The target is RayT, a REP element-mobilizing transposase from Pseudomonadota.

Target sequence: MPNITSRMTAMRYRRAHVSGGTFFFTVNLDDRSSGLLVEHIDALRHAVRAVKQRHAFQIDAWVVLPDHMHAVWTLPPGDADFSTRWMLIKAGFSRAIG

Starting minibinder: MSKKEFAKIDSEKLQSMSKKEKTIFVLKHAKKSVEKKLEEGEDDEKVVFVVLYPLDEDGNWYEIMGAFTIKEQISILEALIEKLEKQ

Modelled complex:
């Protein structure tokens, strides 16, 4: 990529006034996690609430099934870091059920 | 996890949807996923099933929890979709 720093700065400015940051996720669990989402749904809800307080996002829709889930999130303008949010949710959930 | 934990859809259609339309979108994907399990010949035994979707922006969510067969899960998802589409 030519001049990553300059390109990223210019893209960040233009993205700041573009409506976008609504994402659809399908999150699959490994075999040892099968059923844990539903069994510990309250721990999952708590982990998500805790992350939302520190890393704002809107949950537009969410369905939890025993081995996977689907969600639509809207993140704040200029913020596309859903990866950190999912990582923190997973960490908080794992800590709570451990 | 054996699959990507994230499926990104960067579409103008998703971004333009109302909250109700986004809820229907997610419910239809869940229904498709459960129908695939039935199509693949999975057992019709009861498993715990949870459906959460926001009723409003302040975190009032509808929760359906219980032990449901694959066919019952499909029926519940269909009923929720129909309810939302008719309002």

Every structure and binding outcome described here was computed, not measured in an experiment.

## Mutant 1

The binder received K8->M + L14->N. Its loop residue K8 had grazed the target's F23 and F24, while L14, in the first helix, lay against T22, F23 and F24.

The pair was predicted to destabilize the complex severely. No reliable pose emerged, so there were no new contacts to read. A polar asparagine may suit that aromatic patch poorly, though K8->M could share the blame.

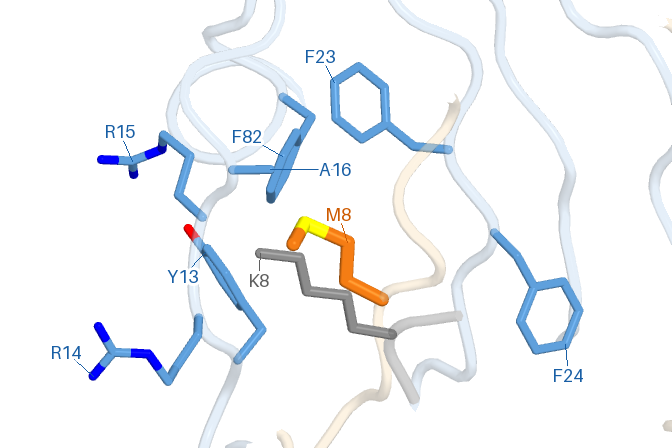
K8->M near the target's F23 and F24, with the old side chain gray, the new one orange and target residues blue. In every panel, a dashed line is a polar contact in that particular model; the text counts only contacts that most of the models share.

## Mutant 2

L14->K changed only the leucine resting on the target's T22, F23 and F24.

This was predicted to destabilize the complex. Lysine kept T22 and F24 and made a backbone hydrogen bond with T22, but it lost F23 as the pose shifted. The patch probably prefers leucine's branched, nonpolar tip. The starting design remained the reference.

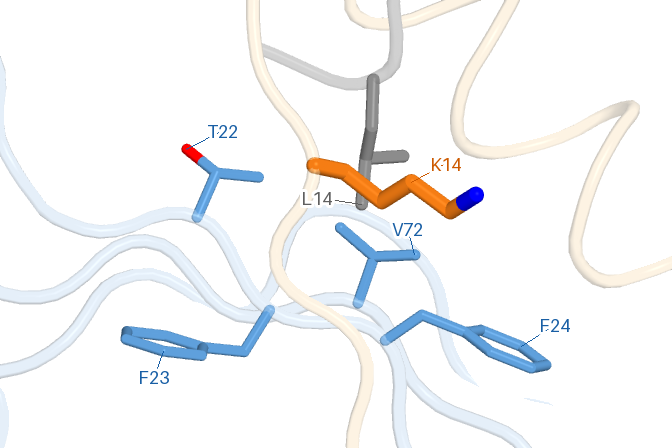
L14->K beside the target's T22, F23, F24 and V72.

## Mutant 3

F49->L + V51->E altered the binder's first strand, where F49 had leaned on the target's L65 and V51 had brushed V63 and V64.

Predicted stability hardly moved, and the pair was dropped. The leucine settled against the target's V38 and I41, and the glutamate formed a salt bridge with R45. Neighboring binder residues lost their hold on V38 and A61, perhaps cancelling those gains.

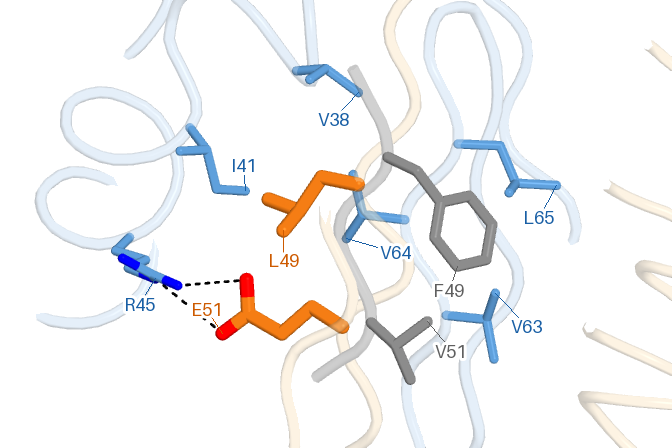
V51->E + F49->L near the target's V38, I41, R45 and L65.

## Mutant 4

F49->G + L55->D replaced the phenylalanine on the target's L65 and a loop leucine with no lasting target contact.

Together they were predicted to stabilize the complex, and this mutant became the reference. Glycine only skimmed the target's V38 and P66, and aspartate found no steady partner. The pose shifted, bringing the binder's S33 against the target's H68 and its M65 against V38, while its E63 lost a salt bridge to R45. These contacts do not clearly explain the gain.

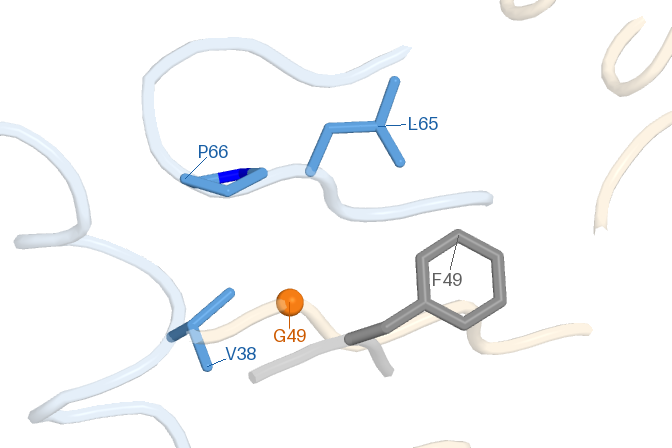
F49->G near the target's V38, L65 and P66.

## Mutant 5

Next came K4->I + F6->V + S33->V + W61->A. K4 had lacked a steady partner, F6 had rested on the target's R12, S33 had hydrogen-bonded to H68, and W61 had packed against W62.

The complex was predicted to be about as stable as the reference, which stayed. In a shifted pose, I4 reached the target's V27 and W86, and V6 reached F25 and F82. V33 touched H68 without the hydrogen bond, and A61 lost contact, so gains and losses may have balanced.

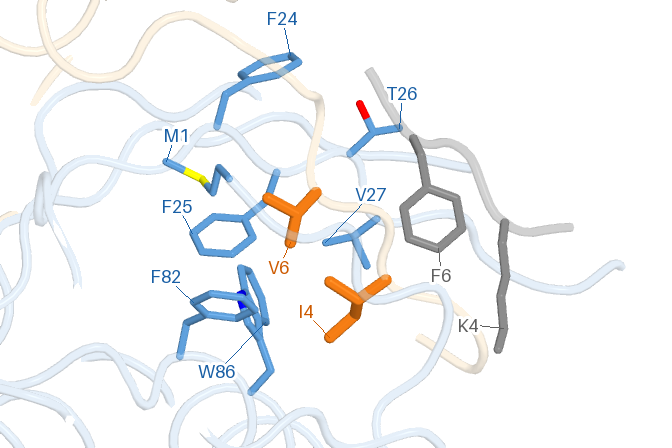
F6->V + K4->I near the target's F25, V27, F82 and W86, with the old binder overlaid on the new pose.

## Mutant 6

This mutant combined F6->V + P54->S + N60->P + E85->K. F6 had sat on the target's R12, P54 had lightly touched the stretch from I59 to W62, and neither N60 nor E85 had a steady target contact.

The set was predicted to stabilize the complex, and all four mutations entered the reference. The pose moved, V6 packed against the target's F25 and F82, and S54 grazed I59. P60 and K85 stayed off the interface. Valine's nonpolar contacts may have helped, but they also appeared in mutant 5 without a net gain.

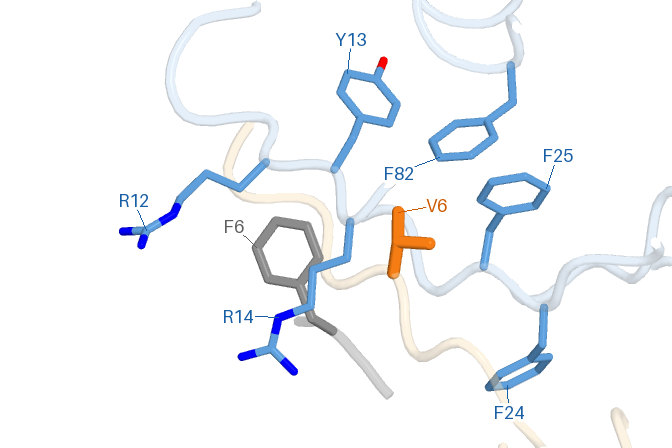
F6->V near the target's R12, F25 and F82, with the old binder overlaid on the new pose.

## Mutant 7

L14->M + G49->W changed the leucine then lying on the target's T22, F23 and V72, and the glycine skimming V38 and P66.

Destabilization of the complex was predicted. Methionine lost the target's F23. Tryptophan packed on V38 and I41, but the binder's M65 came off V38 and its L27 off V63. Either the poorer fit at position 14 or crowding at 49 could be responsible.

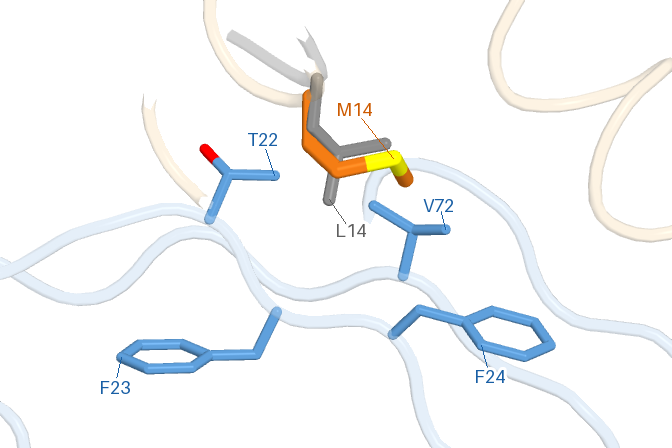
L14->M beside the target's T22, F23, F24 and V72.

## Mutant 8

In K4->F + Q15->E, the original lysine had lain along the target's V27 and W86, and the helical glutamine against T22.

Predicted stability was essentially unchanged, so the reference stood. E15 kept the target's T22, while in a shifted pose F4 spread across a largely nonpolar surface including V27, L29, W86 and F93. All that extra contact brought no evident benefit.

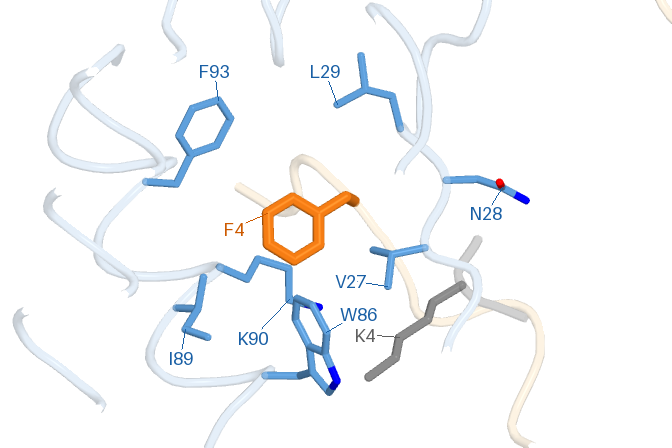
K4->F near the target's V27, L29, W86 and F93, with the old binder overlaid on the new pose.

## Mutant 9

L52->W enlarged a first-strand residue that had only brushed the target's W62.

The swap was predicted to destabilize the complex. Tryptophan did pack against the target's V63, so lost contact is not an obvious explanation. Its large ring may be awkward to fit along this strand.

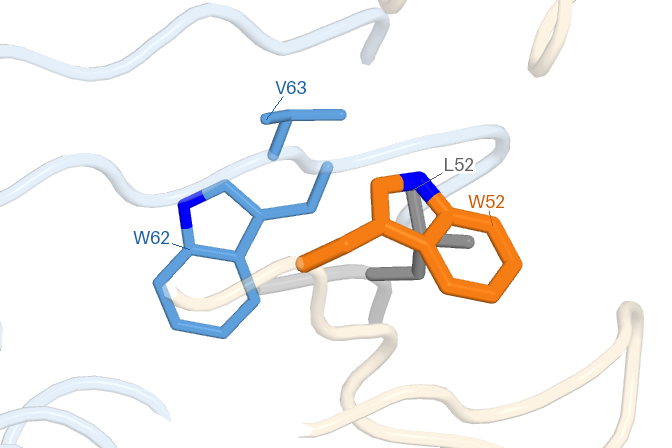
L52->W beside the target's W62 and V63, with the old binder overlaid on the new pose.

## Mutant 10

K4->I was tested alone, replacing the lysine on the target's V27 and W86.

The prediction was neutral, and lysine stayed. Isoleucine touched the same two residues, suggesting that lysine's hydrocarbon stem already served about as well.

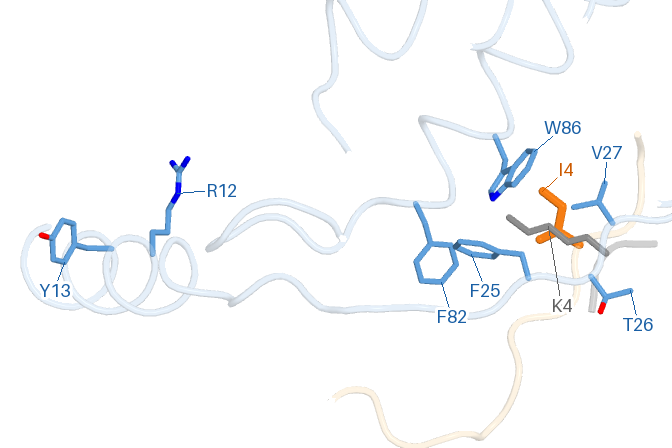
K4->I near the target's V27 and W86.

## Mutant 11

Here the binder took M1->Q + K22->N + L52->F + E57->D. M1 had packed on target residues including V27, L29 and F93, and L52 had grazed W62. K22, in the second helix, had touched V72 and formed a salt bridge with D60, while E57 had one with R49.

A large destabilization of the complex was predicted. Q1 and D57 had no steady partners, N22 merely touched the target's D60, and F52 skimmed W62 and V63. Losing both salt bridges and the methionine's packing probably hurt, though their shares cannot be separated.

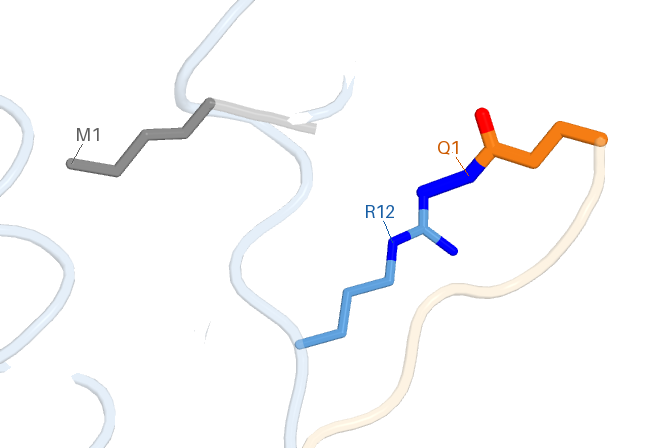
M1->Q near the target's R12, with the old binder overlaid on the new pose.

## Mutant 12

Y53->E replaced a first-strand tyrosine that had made only slight contact with the target's W62.

This single mutation was predicted to stabilize the complex and joined the reference. Glutamate formed a salt bridge with the target's R45, packed against W62 and hydrogen-bonded to it backbone to backbone. The binder's V51 gained a similar bond with V64. The charge pair likely helped seat the binder's strand along the target's, letting the backbones pair.

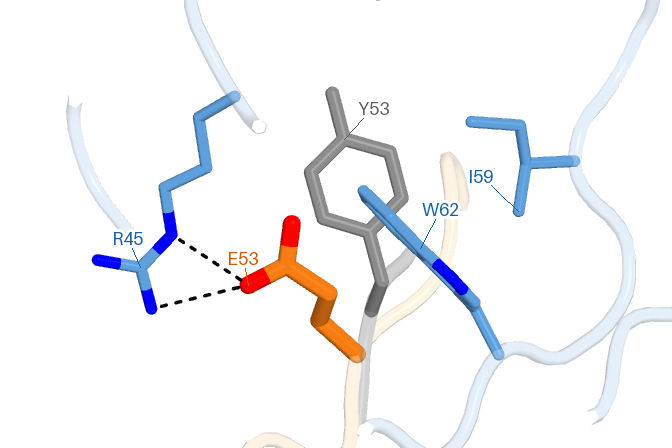
Y53->E among the target's R45, I59 and W62.

## Mutant 13

S2->G removed a side chain near the binder's N-terminus that had no consistent target contact.

The complex was predicted to be neither more nor less stable, and serine was retained. Glycine just grazed the target's N28, as might be expected of a peripheral position.

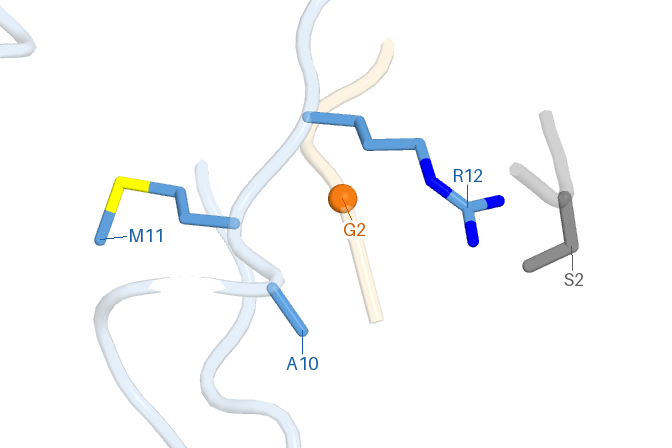
S2->G near the target's A10, M11 and R12, with the old binder overlaid on the new pose.

## Mutant 14

The mutations were K4->I + A7->G + D55->K + E63->S. K4 had brushed the target's N28, A7 had rested on F24, and E63 was again paired with R45. D55 by now had a salt bridge with the target's K52, packing against Q58 and I59, and hydrogen bonds to the I59 backbone.

The combination was predicted to destabilize the complex. I4 reached the target's V27 and W86, G7 made a backbone hydrogen bond with F24, and S63 hydrogen-bonded to R45. K55 barely reached I59. Losing aspartate's network is a plausible cause, although it was not isolated here.

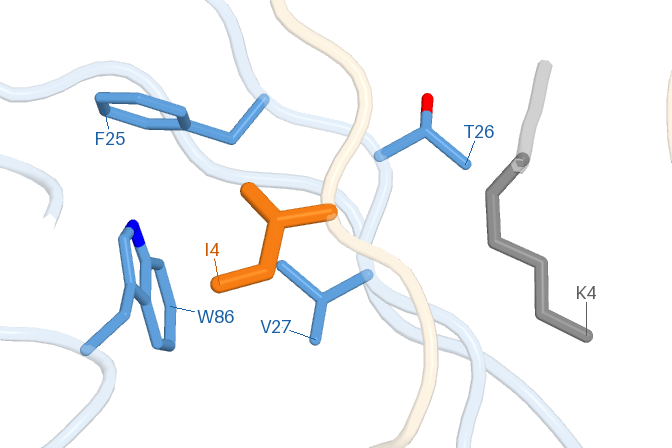
K4->I near the target's V27 and W86, with the old binder overlaid on the new pose.

## Mutant 15

A7->E + S11->L + K46->Y + E63->W came next. A7 had touched the target's F24, S11 had hydrogen-bonded to the T22 backbone, E63 had bridged to R45, and K46 had no steady partner.

These were predicted to destabilize the complex sharply. L11 packed on the target's A16, E7 only skimmed F24 and T26, and neither aromatic residue held a contact. Leucine cannot supply serine's side-chain hydrogen bond, nor tryptophan a salt bridge, and both losses may have mattered.

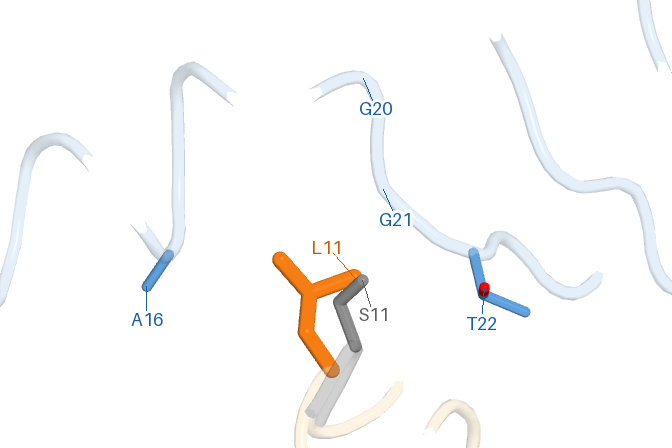
S11->L near the target's A16, G21 and T22.

## Mutant 16

This mutant carried M1->D + S33->Y + K46->N + V51->W. M1 and K46 had no stable contacts in the reference. S33 had hydrogen-bonded to the target's H68, while V51 had packed on I41 and paired with the V64 backbone.

Predicted stability fell steeply. Y33 moved its hydrogen bond to the target's N28, W51 kept valine's contacts and added packing on V64, and D1 and N46 stayed unengaged. The binder's E63 lost its bridge to R45. The two bulky rings may have disturbed the fit.

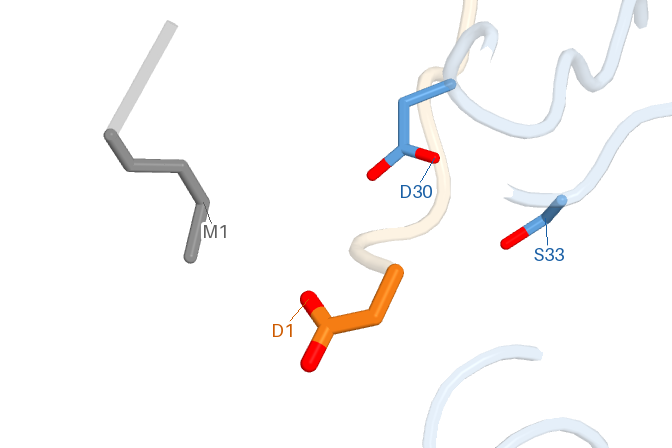
M1->D near the target's D30 and S33, with the old binder overlaid on the new pose.

## Mutant 17

In E5->T + L14->A + G49->A + E63->D, E5 had grazed the target's T26 and N28, and L14 had covered T22, F23 and F24. G49 had skimmed V38 and V64 through P66, and E63 had paired with R45.

The result was a predicted destabilization of the complex. T5 gained a backbone hydrogen bond with the target's T26, A49 touched V38, and D63 preserved the salt bridge. A14 reached only T22, and the binder's S11 lost its hydrogen bond. Uncovering the two phenylalanines seems a likely cost.

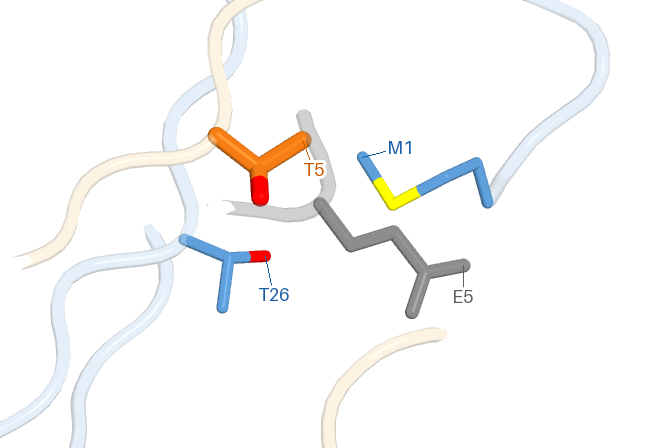
E5->T near the target's M1 and T26, with the old binder overlaid on the new pose.

## Mutant 18

D55->E added one carbon to the loop residue that bridged to the target's K52, packed on Q58 and I59, and hydrogen-bonded to the I59 backbone.

It was predicted to destabilize the complex greatly. Glutamate held none of those contacts despite having the same charge. The site apparently needs the carboxylate at aspartate's shorter reach.

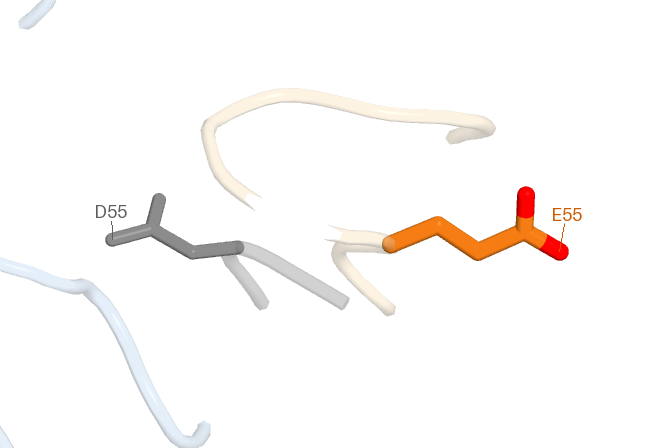
D55->E with the old binder overlaid on the new pose and no target residue close enough to draw.

## Mutant 19

K4->I + K37->E replaced one lysine that grazed the target's N28 and another, in the second helix, that formed a salt bridge with D67.

No real change in stability was predicted, and the reference stayed. I4 again found the target's V27 and W86, while E37 sat near the like-charged D67. Since K4->I had been neutral on an earlier reference, this bridge probably contributed little.

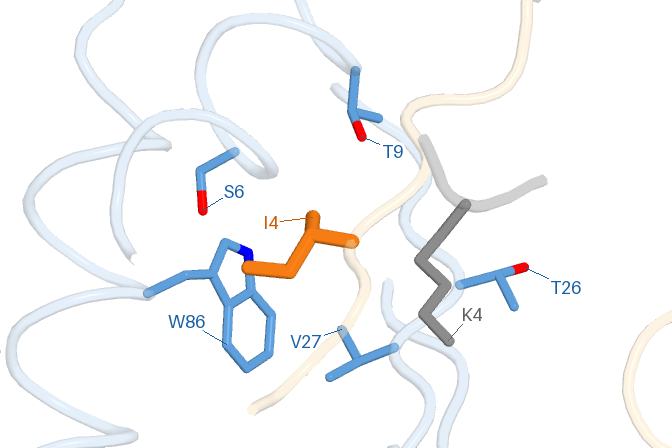
K4->I near the target's V27 and W86, with the old binder overlaid on the new pose.

## What the target wants

Mutant 12 was the best design overall, with a confidently modelled interface and a complex predicted to be far more stable than the starting one. It carried F6->V + F49->G + Y53->E + P54->S + L55->D + N60->P + E85->K.

Final sequence: MSKKEVAKIDSEKLQSMSKKEKTIFVLKHAKKSVEKKLEEGEDDEKVVGVVLESDDEDGPWYEIMGAFTIKEQISILEALIEKLKKQ

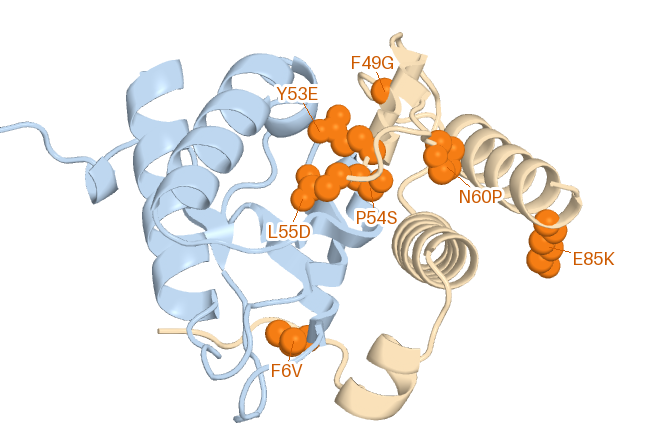
The final complex, with the target pale blue, the binder pale orange and the mutated side chains as orange spheres.

The predictions favor a binder strand that pairs with the target's W62 and V64, supported by well-placed acids: glutamate at binder position 53 for the target's R45, and aspartate at 55 for K52 and the I59 backbone. They also favor leucine at 14 over the target's F23 and F24. Single mutations support all three choices.

In the model, the binder's V26, L27 and A30 provide nonpolar packing on the target's V63, though none was mutated. Grouped mutations more tentatively support keeping the binder's S11 for the T22 backbone, K22 for D60, and an acid at 63 for R45.

The predictions argue against tryptophan at 52, a longer acid at 55, and charged or smaller residues at 14. Bulk at 49 or 51 is also suspect, though it was never tested alone. Extra nonpolar contact at position 4 offered no predicted gain.